# Substitutions in a nanobody against ribonuclease P protein

The binder covered a surface of the ribonuclease P protein component from Candidatus Wildermuthbacteria where helices meet strands and loops, and where hydrophobic side chains lie among charged ones.

Target sequence: MLPKAYRLSRETDFRAVLKEHKGFREDGLFLKAKKKSGHSLRFGIVVGKNVSLRATKRNRFRRVVSEALQKKLLEIKEGYDAVLIALPKAELKSLAEAEAVLEKLLRKASLLKHNP

The binder was a 120-residue nanobody, with this starting sequence: EVQLVESGGGLVQPGGSLRLSCTTSTSLFIFLPFGWYRQAPGKQRELVASITAGGDTNYADSMKGRFTISRDNARNTVFLEMNNLTTEDTAVYYCNAQLPLGRFGKLNYWGQGTQVTVSS

Residues were numbered sequentially along each chain, not by an antibody scheme. All structures and outcomes were computational predictions about the interface, not measurements. Each design was built on the running best, initially the starting nanobody, and compared with it.

## Design 1: S27→Y/L101→Y

Binder S27, in CDR1, hydrogen-bonded to target K32, while L101, in CDR3, lay against target E11 and F14. Replacing both with tyrosine was predicted to impair binding. No reliable pose emerged, so it was unclear whether either ring was too bulky.

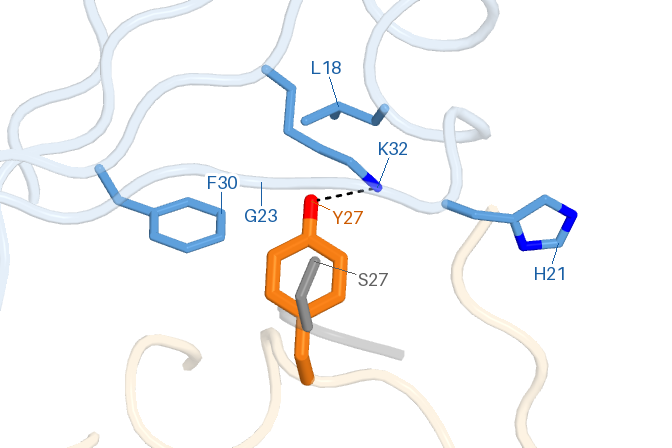
S27→Y near target H21, F30 and K32, with the old side chain gray, the new one orange and target residues blue. In every panel, a dashed line is a polar contact in that particular model; the text follows the consensus of the predictions, so the two can differ.

## Design 2: S27→Y/F31→T

The same tyrosine was paired with threonine in place of CDR1 F31, which rested on target F30, I85 and L87. Predicted affinity decreased. The nanobody's placement was uncertain, but a small polar threonine would probably cover that hydrophobic patch poorly.

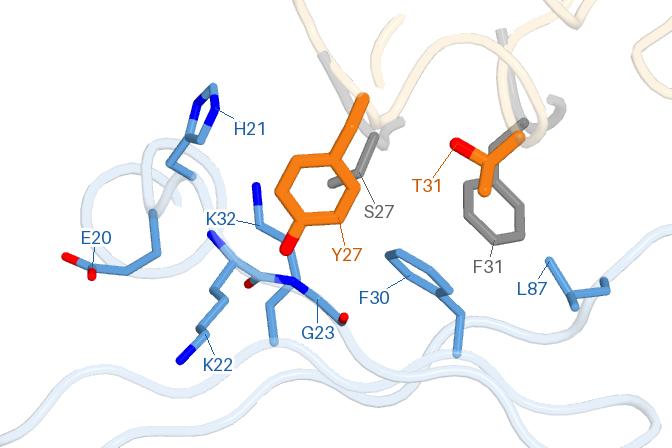
S27→Y/F31→T with target H21, F30, K32 and L87.

## Design 3: F31→R/G105→S

Arginine replaced the F31 ring on that patch, and serine replaced CDR3 G105, which had no stable contact. The pair was predicted to be severely damaging. No dependable pose was found; placing a charge among nonpolar side chains may have been costly.

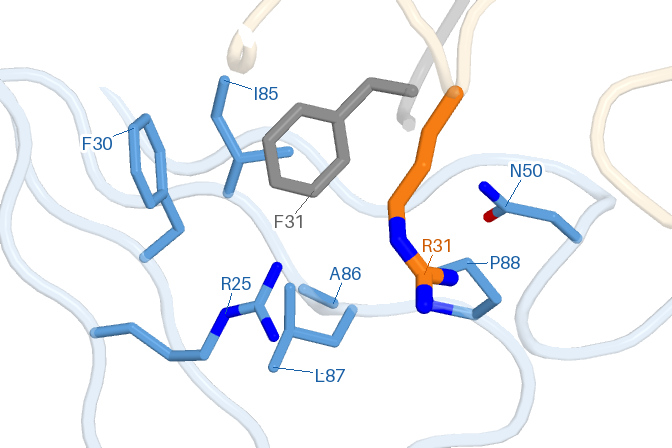
F31→R, overlaid on the earlier design's pose, with target F30, I85 and L87.

## Design 4: F104→I/G105→N

CDR3 F104 touched target S9 and F14, while neighboring G105 had no lasting partner. Isoleucine and asparagine here were computed to be unfavorable. The binding mode was unresolved, leaving lost aromatic contact and altered loop shape as possible causes.

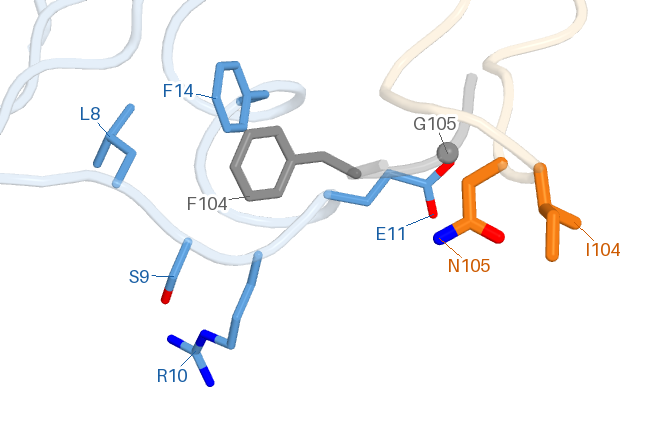
F104→I/G105→N, overlaid on the earlier design's pose, with target S9, E11 and F14.

## Design 5: S27→R/L101→Y

Arginine replaced S27, the partner of target K32, and tyrosine again replaced L101 beside target E11 and F14. The modelled interface deteriorated, with no trustworthy pose. Arginine might repel the lysine, but both designs containing Y101 had fared worse, so that ring was also suspect.

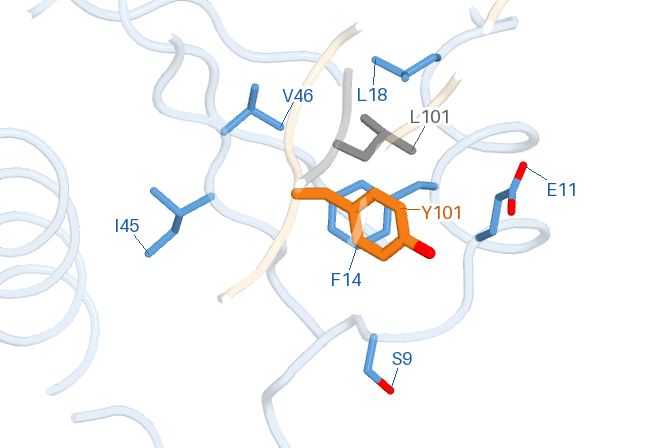
L101→Y with target E11, F14 and V46.

## Design 6: K106→R/L107→Y

In CDR3, K106 grazed target E11 and R15, and L107 lay against both and target L18. Arginine and tyrosine in their places were predicted to impair binding. The complex could not be modelled confidently. Since arginine kept the charge, the larger change at 107 seemed the likelier cause.

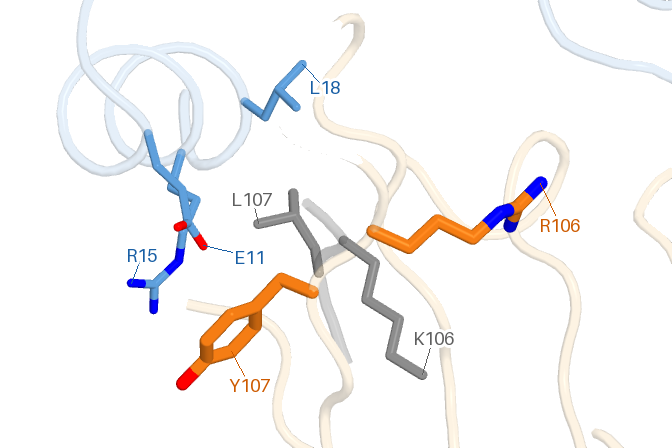
K106→R/L107→Y with target E11, R15 and L18.

## Design 7: L99→F/N108→T

CDR3 L99 only brushed target L18, and N108 made no consistent contact. With phenylalanine and threonine, predicted affinity increased, and this became the running best. F99 reached target L18, V46 and I85, whereas T108 found no steady partner. The ring plausibly filled hydrophobic space that leucine had left open, although it was not tested alone.

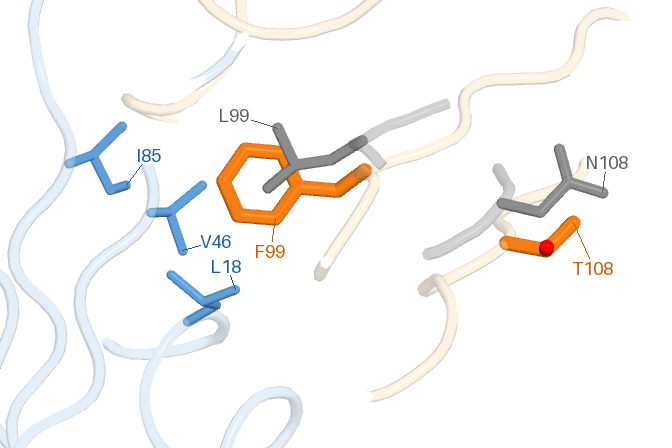
L99→F/N108→T with target L18, V46 and I85.

## Design 8: L101→D/F104→Y

Binder L101 contacted target E11 and F14, and F104 contacted target S9 and F14. Making them aspartate and tyrosine was predicted to be damaging. No firm pose resulted, though aspartate would give up nonpolar contact and could repel target E11.

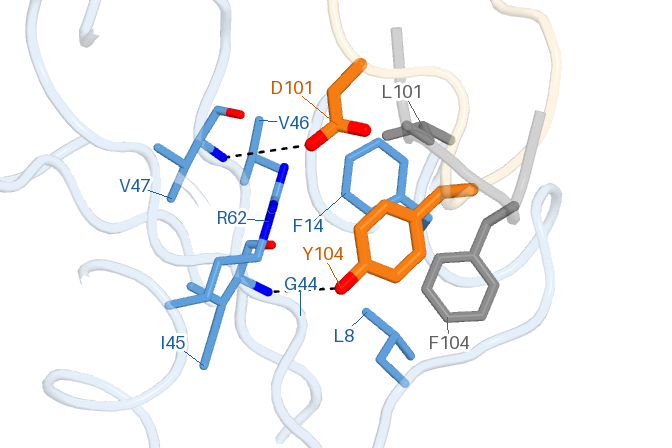
L101→D/F104→Y with target L8, F14, V46 and R62.

## Design 9: L28→I/G54→L

CDR1 L28 leaned on target L18 and K32, while CDR2 G54 had no persistent contact. Isoleucine and leucine were computed to be favorable, and both were carried forward. I28 only skimmed target L18, F30, K32 and I85, but L54 settled against target N50 and K89. Extending the interface into CDR2 may explain the gain.

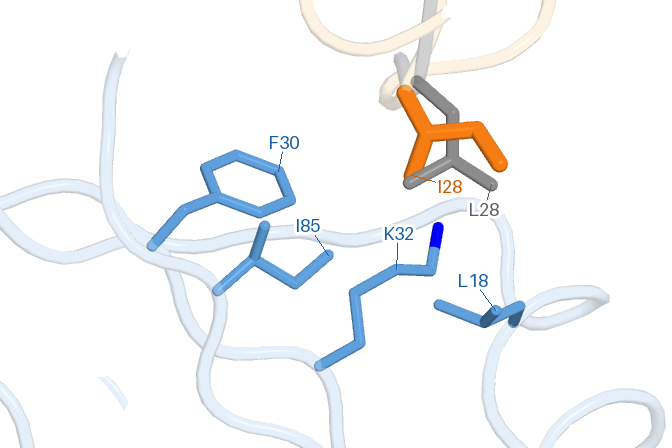
L28→I with target L18, F30, K32 and I85.

## Design 10: P100→V/L107→W

CDR3 P100 lightly touched target V46, and L107 now rested on target E11 and R15. With valine and tryptophan, predicted affinity decreased. V100 remained marginal, while W107 hydrogen-bonded to target E11 and contacted F14, R15 and L18 as well. However, binder F99 lost target V46, and L101 traded E11 for V46, suggesting that the loop had shifted unfavorably.

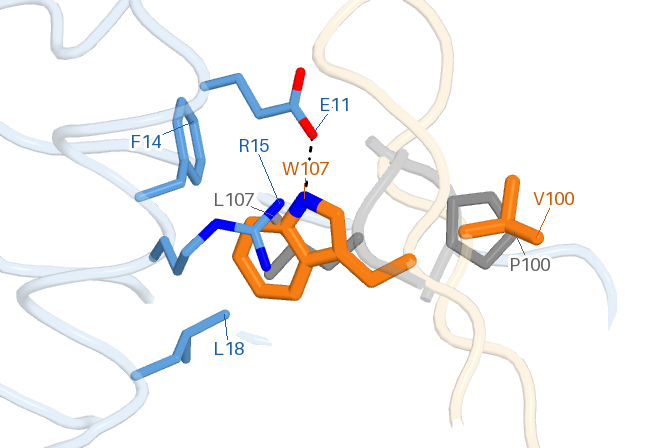
P100→V/L107→W with target E11, F14, R15 and L18.

## Design 11: G54 site and L101, L54→Y/L101→M

Tyrosine replaced L54, beside target N50 and K89, and methionine replaced L101, beside target E11 and F14. The modelled interface deteriorated sharply. Y54 kept N50 and exchanged K89 for K49, while M101 retained the leucine's partners. These modest changes did not explain so large a loss.

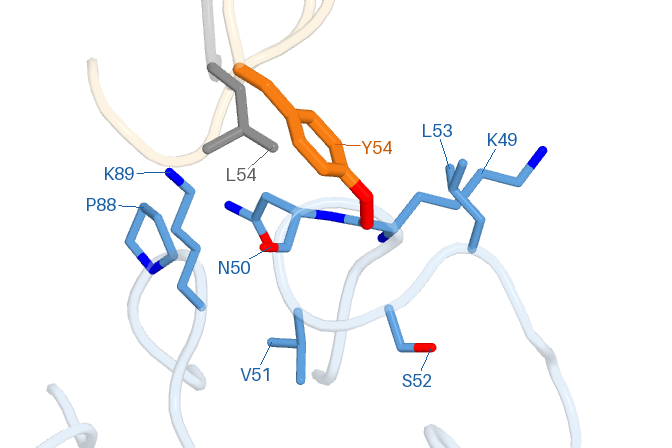
L54→Y with target K49, N50 and K89.

## Design 12: L107→G/T108→I

Binder L107 lay along target E11 and R15, and T108 had faint contact with R15. Glycine and isoleucine were predicted to impair binding greatly. G107 scarcely reached R15, and I108 had no stable contact. Removing the leucine probably uncovered the helix and may have loosened CDR3.

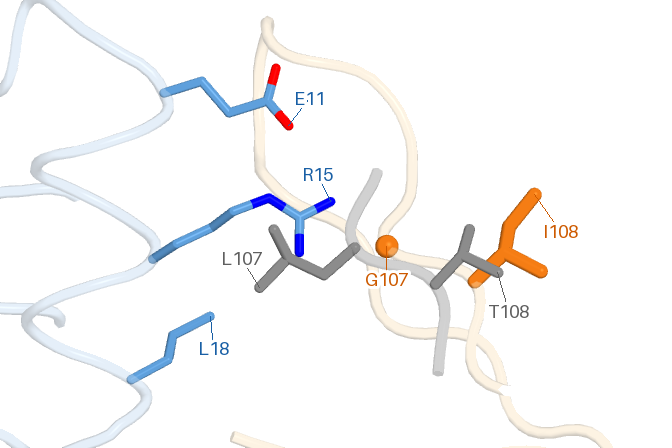
L107→G/T108→I with target E11, R15 and L18.

## Design 13: I30→F/L101→W

CDR1 I30 brushed target N50, L87 and P88, and L101 touched target E11 and F14. The two aromatic replacements were computed to be highly unfavorable. The binder's new F30 met target F30, L87 and P88, and binder I28 also gained target F30. W101 kept both partners, but binder F104 lost target S9 and F14, perhaps crowded out by the tryptophan.

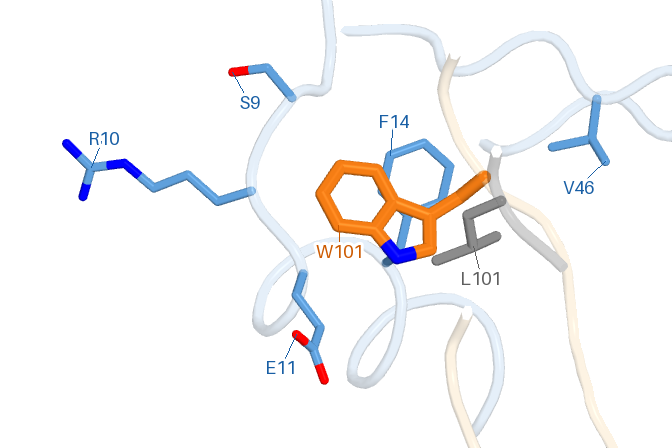
L101→W with target S9, E11 and F14.

## Design 14: I30→L/A53→G

Leucine replaced I30, at the fringe of target N50, L87 and P88, and glycine replaced CDR2 A53, which sat against N50. Predicted affinity fell. L30 contacted target P88, but G53 no longer held N50, so the missing methyl group may have mattered.

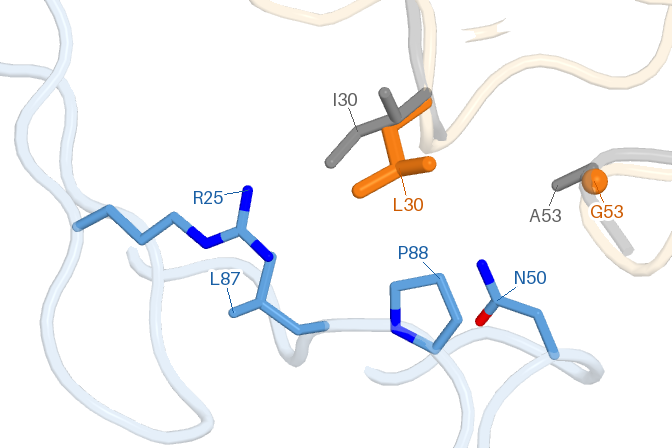
I30→L/A53→G with target N50, L87 and P88.

## Design 15: F31→L/G105→W

Binder F31 by now covered target F30, I85, L87 and P88, while G105 remained without a partner. Leucine and tryptophan were predicted to be very damaging, and no credible pose was obtained. Hydrophobicity alone may not suffice at 31, although the bulky W105 could also have been responsible.

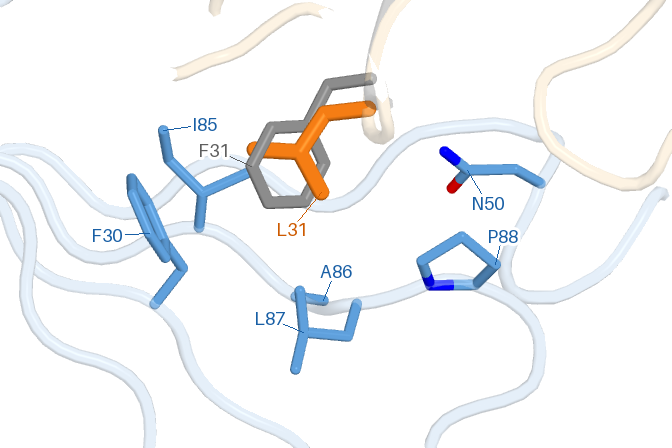
F31→L with target F30, I85, L87 and P88.

## Design 16: I28→F/F99→N

Binder I28 lightly contacted target L18, F30, K32 and I85, and F99 lay on target L18, V46 and I85. With phenylalanine at 28 and asparagine at 99, predicted affinity dropped steeply. The pose was indeterminate. A polar amide probably suited the hydrophobic site poorly, and a ring at 28 may not have fitted.

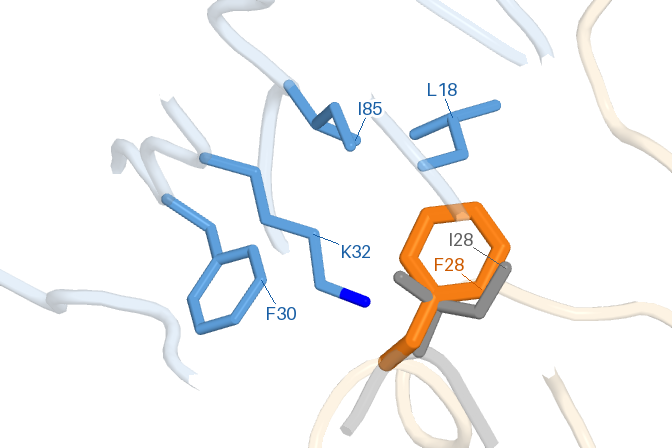
I28→F with target L18, F30, K32 and I85.

## Design 17: P33→A/G105→R

Neither CDR1 P33 nor CDR3 G105 engaged the target consistently. Alanine and arginine were predicted to be advantageous, giving a new running best. A33 stayed out of contact, while R105 hydrogen-bonded to the backbone of target S9. Binder I28 gained target L18, L107 gained F14, and the T108 backbone hydrogen-bonded to R15. Binder F31 lost target P88, L54 lost K89, and L101 lost E11. Arginine's long reach may have anchored CDR3, though removing the proline could also have helped the binder resettle.

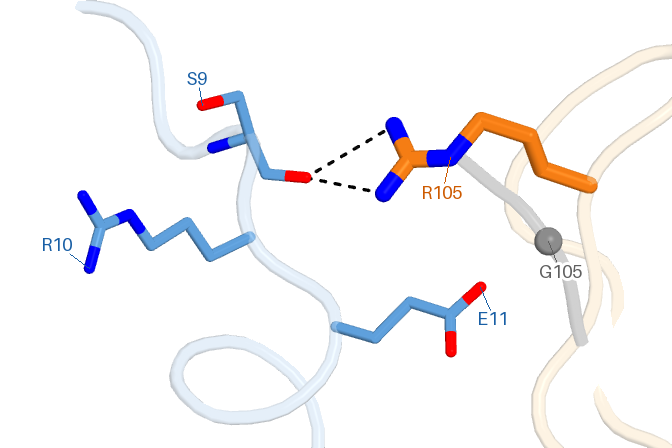
G105→R with target S9, R10 and E11.

## Design 18: I30→W/F104→G

Binder I30 skirted target N50, L87 and P88, and F104 no longer had a stable contact. Tryptophan and glycine were predicted to be tolerated, with little net change, and were not kept. W30 covered target F30, I85, L87 and P88, and binder I28 gained target F30. Binder F31 exchanged target F30 and L87 for V46 and G48, so the tryptophan seemed largely to take over an existing role. G104 remained out of contact.

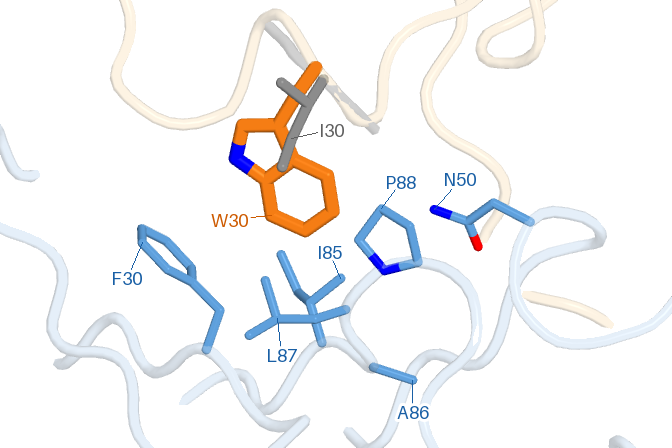
I30→W with target F30, I85, L87 and P88.

## Design 19: S27→Q/R105→H

Binder S27 hydrogen-bonded to target K32, and R105 to the backbone of target S9. With glutamine and histidine, the modelled interface deteriorated. Q27 instead bonded to the backbones of target H21 and G23 and touched K22. H105 had no lasting contact, probably being too short, and binder L107 lost target F14. The new bonds apparently did not repay those lost.

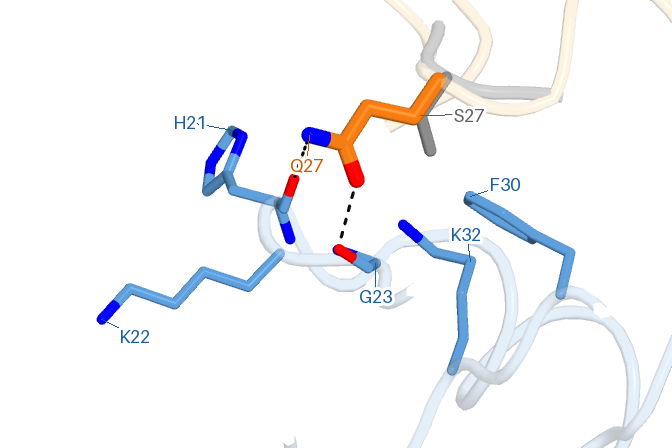
S27→Q with target H21, K22, G23 and K32.

## The best design and the target's preferences

Design 17 was the best overall, carrying L28→I/P33→A/G54→L/L99→F/G105→R/N108→T. Its predicted binding was much better than that of the starting nanobody, and its modelled interface was moderately confident.

Final sequence: EVQLVESGGGLVQPGGSLRLSCTTSTSIFIFLAFGWYRQAPGKQRELVASITALGDTNYADSMKGRFTISRDNARNTVFLEMNNLTTEDTAVYYCNAQFPLGRFRKLTYWGQGTQVTVSS

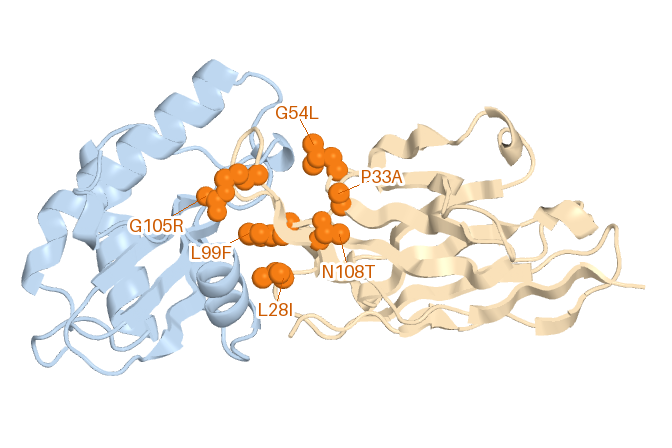
The whole final complex, with the target pale blue, the binder pale orange and side chains that differ from the start as orange spheres.

Because substitutions came in pairs, preferences at single positions remained inferences. The predictions favored an aromatic core, with binder F31 on target F30, I85 and L87, and binder F99 on target L18, V46 and I85. Around it they favored medium aliphatic side chains: binder I28 against target L18, L54 against N50, L101 against F14, and L107 along E11, F14 and R15.

At the edges, they favored hydrogen bonds from a small serine at binder 27 to target K32, from a long arginine at 105 to the target S9 backbone, and from the backbone at 108 to target R15. Binder F104 appeared dispensable in the final design, at least alongside W30.

The predictions argued against polar or smaller replacements at binder 31 and 99, larger residues at 27, any tested replacement for leucine at 101 or 107, and glycine at 53. Added bulk often created contacts without improving predicted binding, particularly when neighboring residues lost theirs.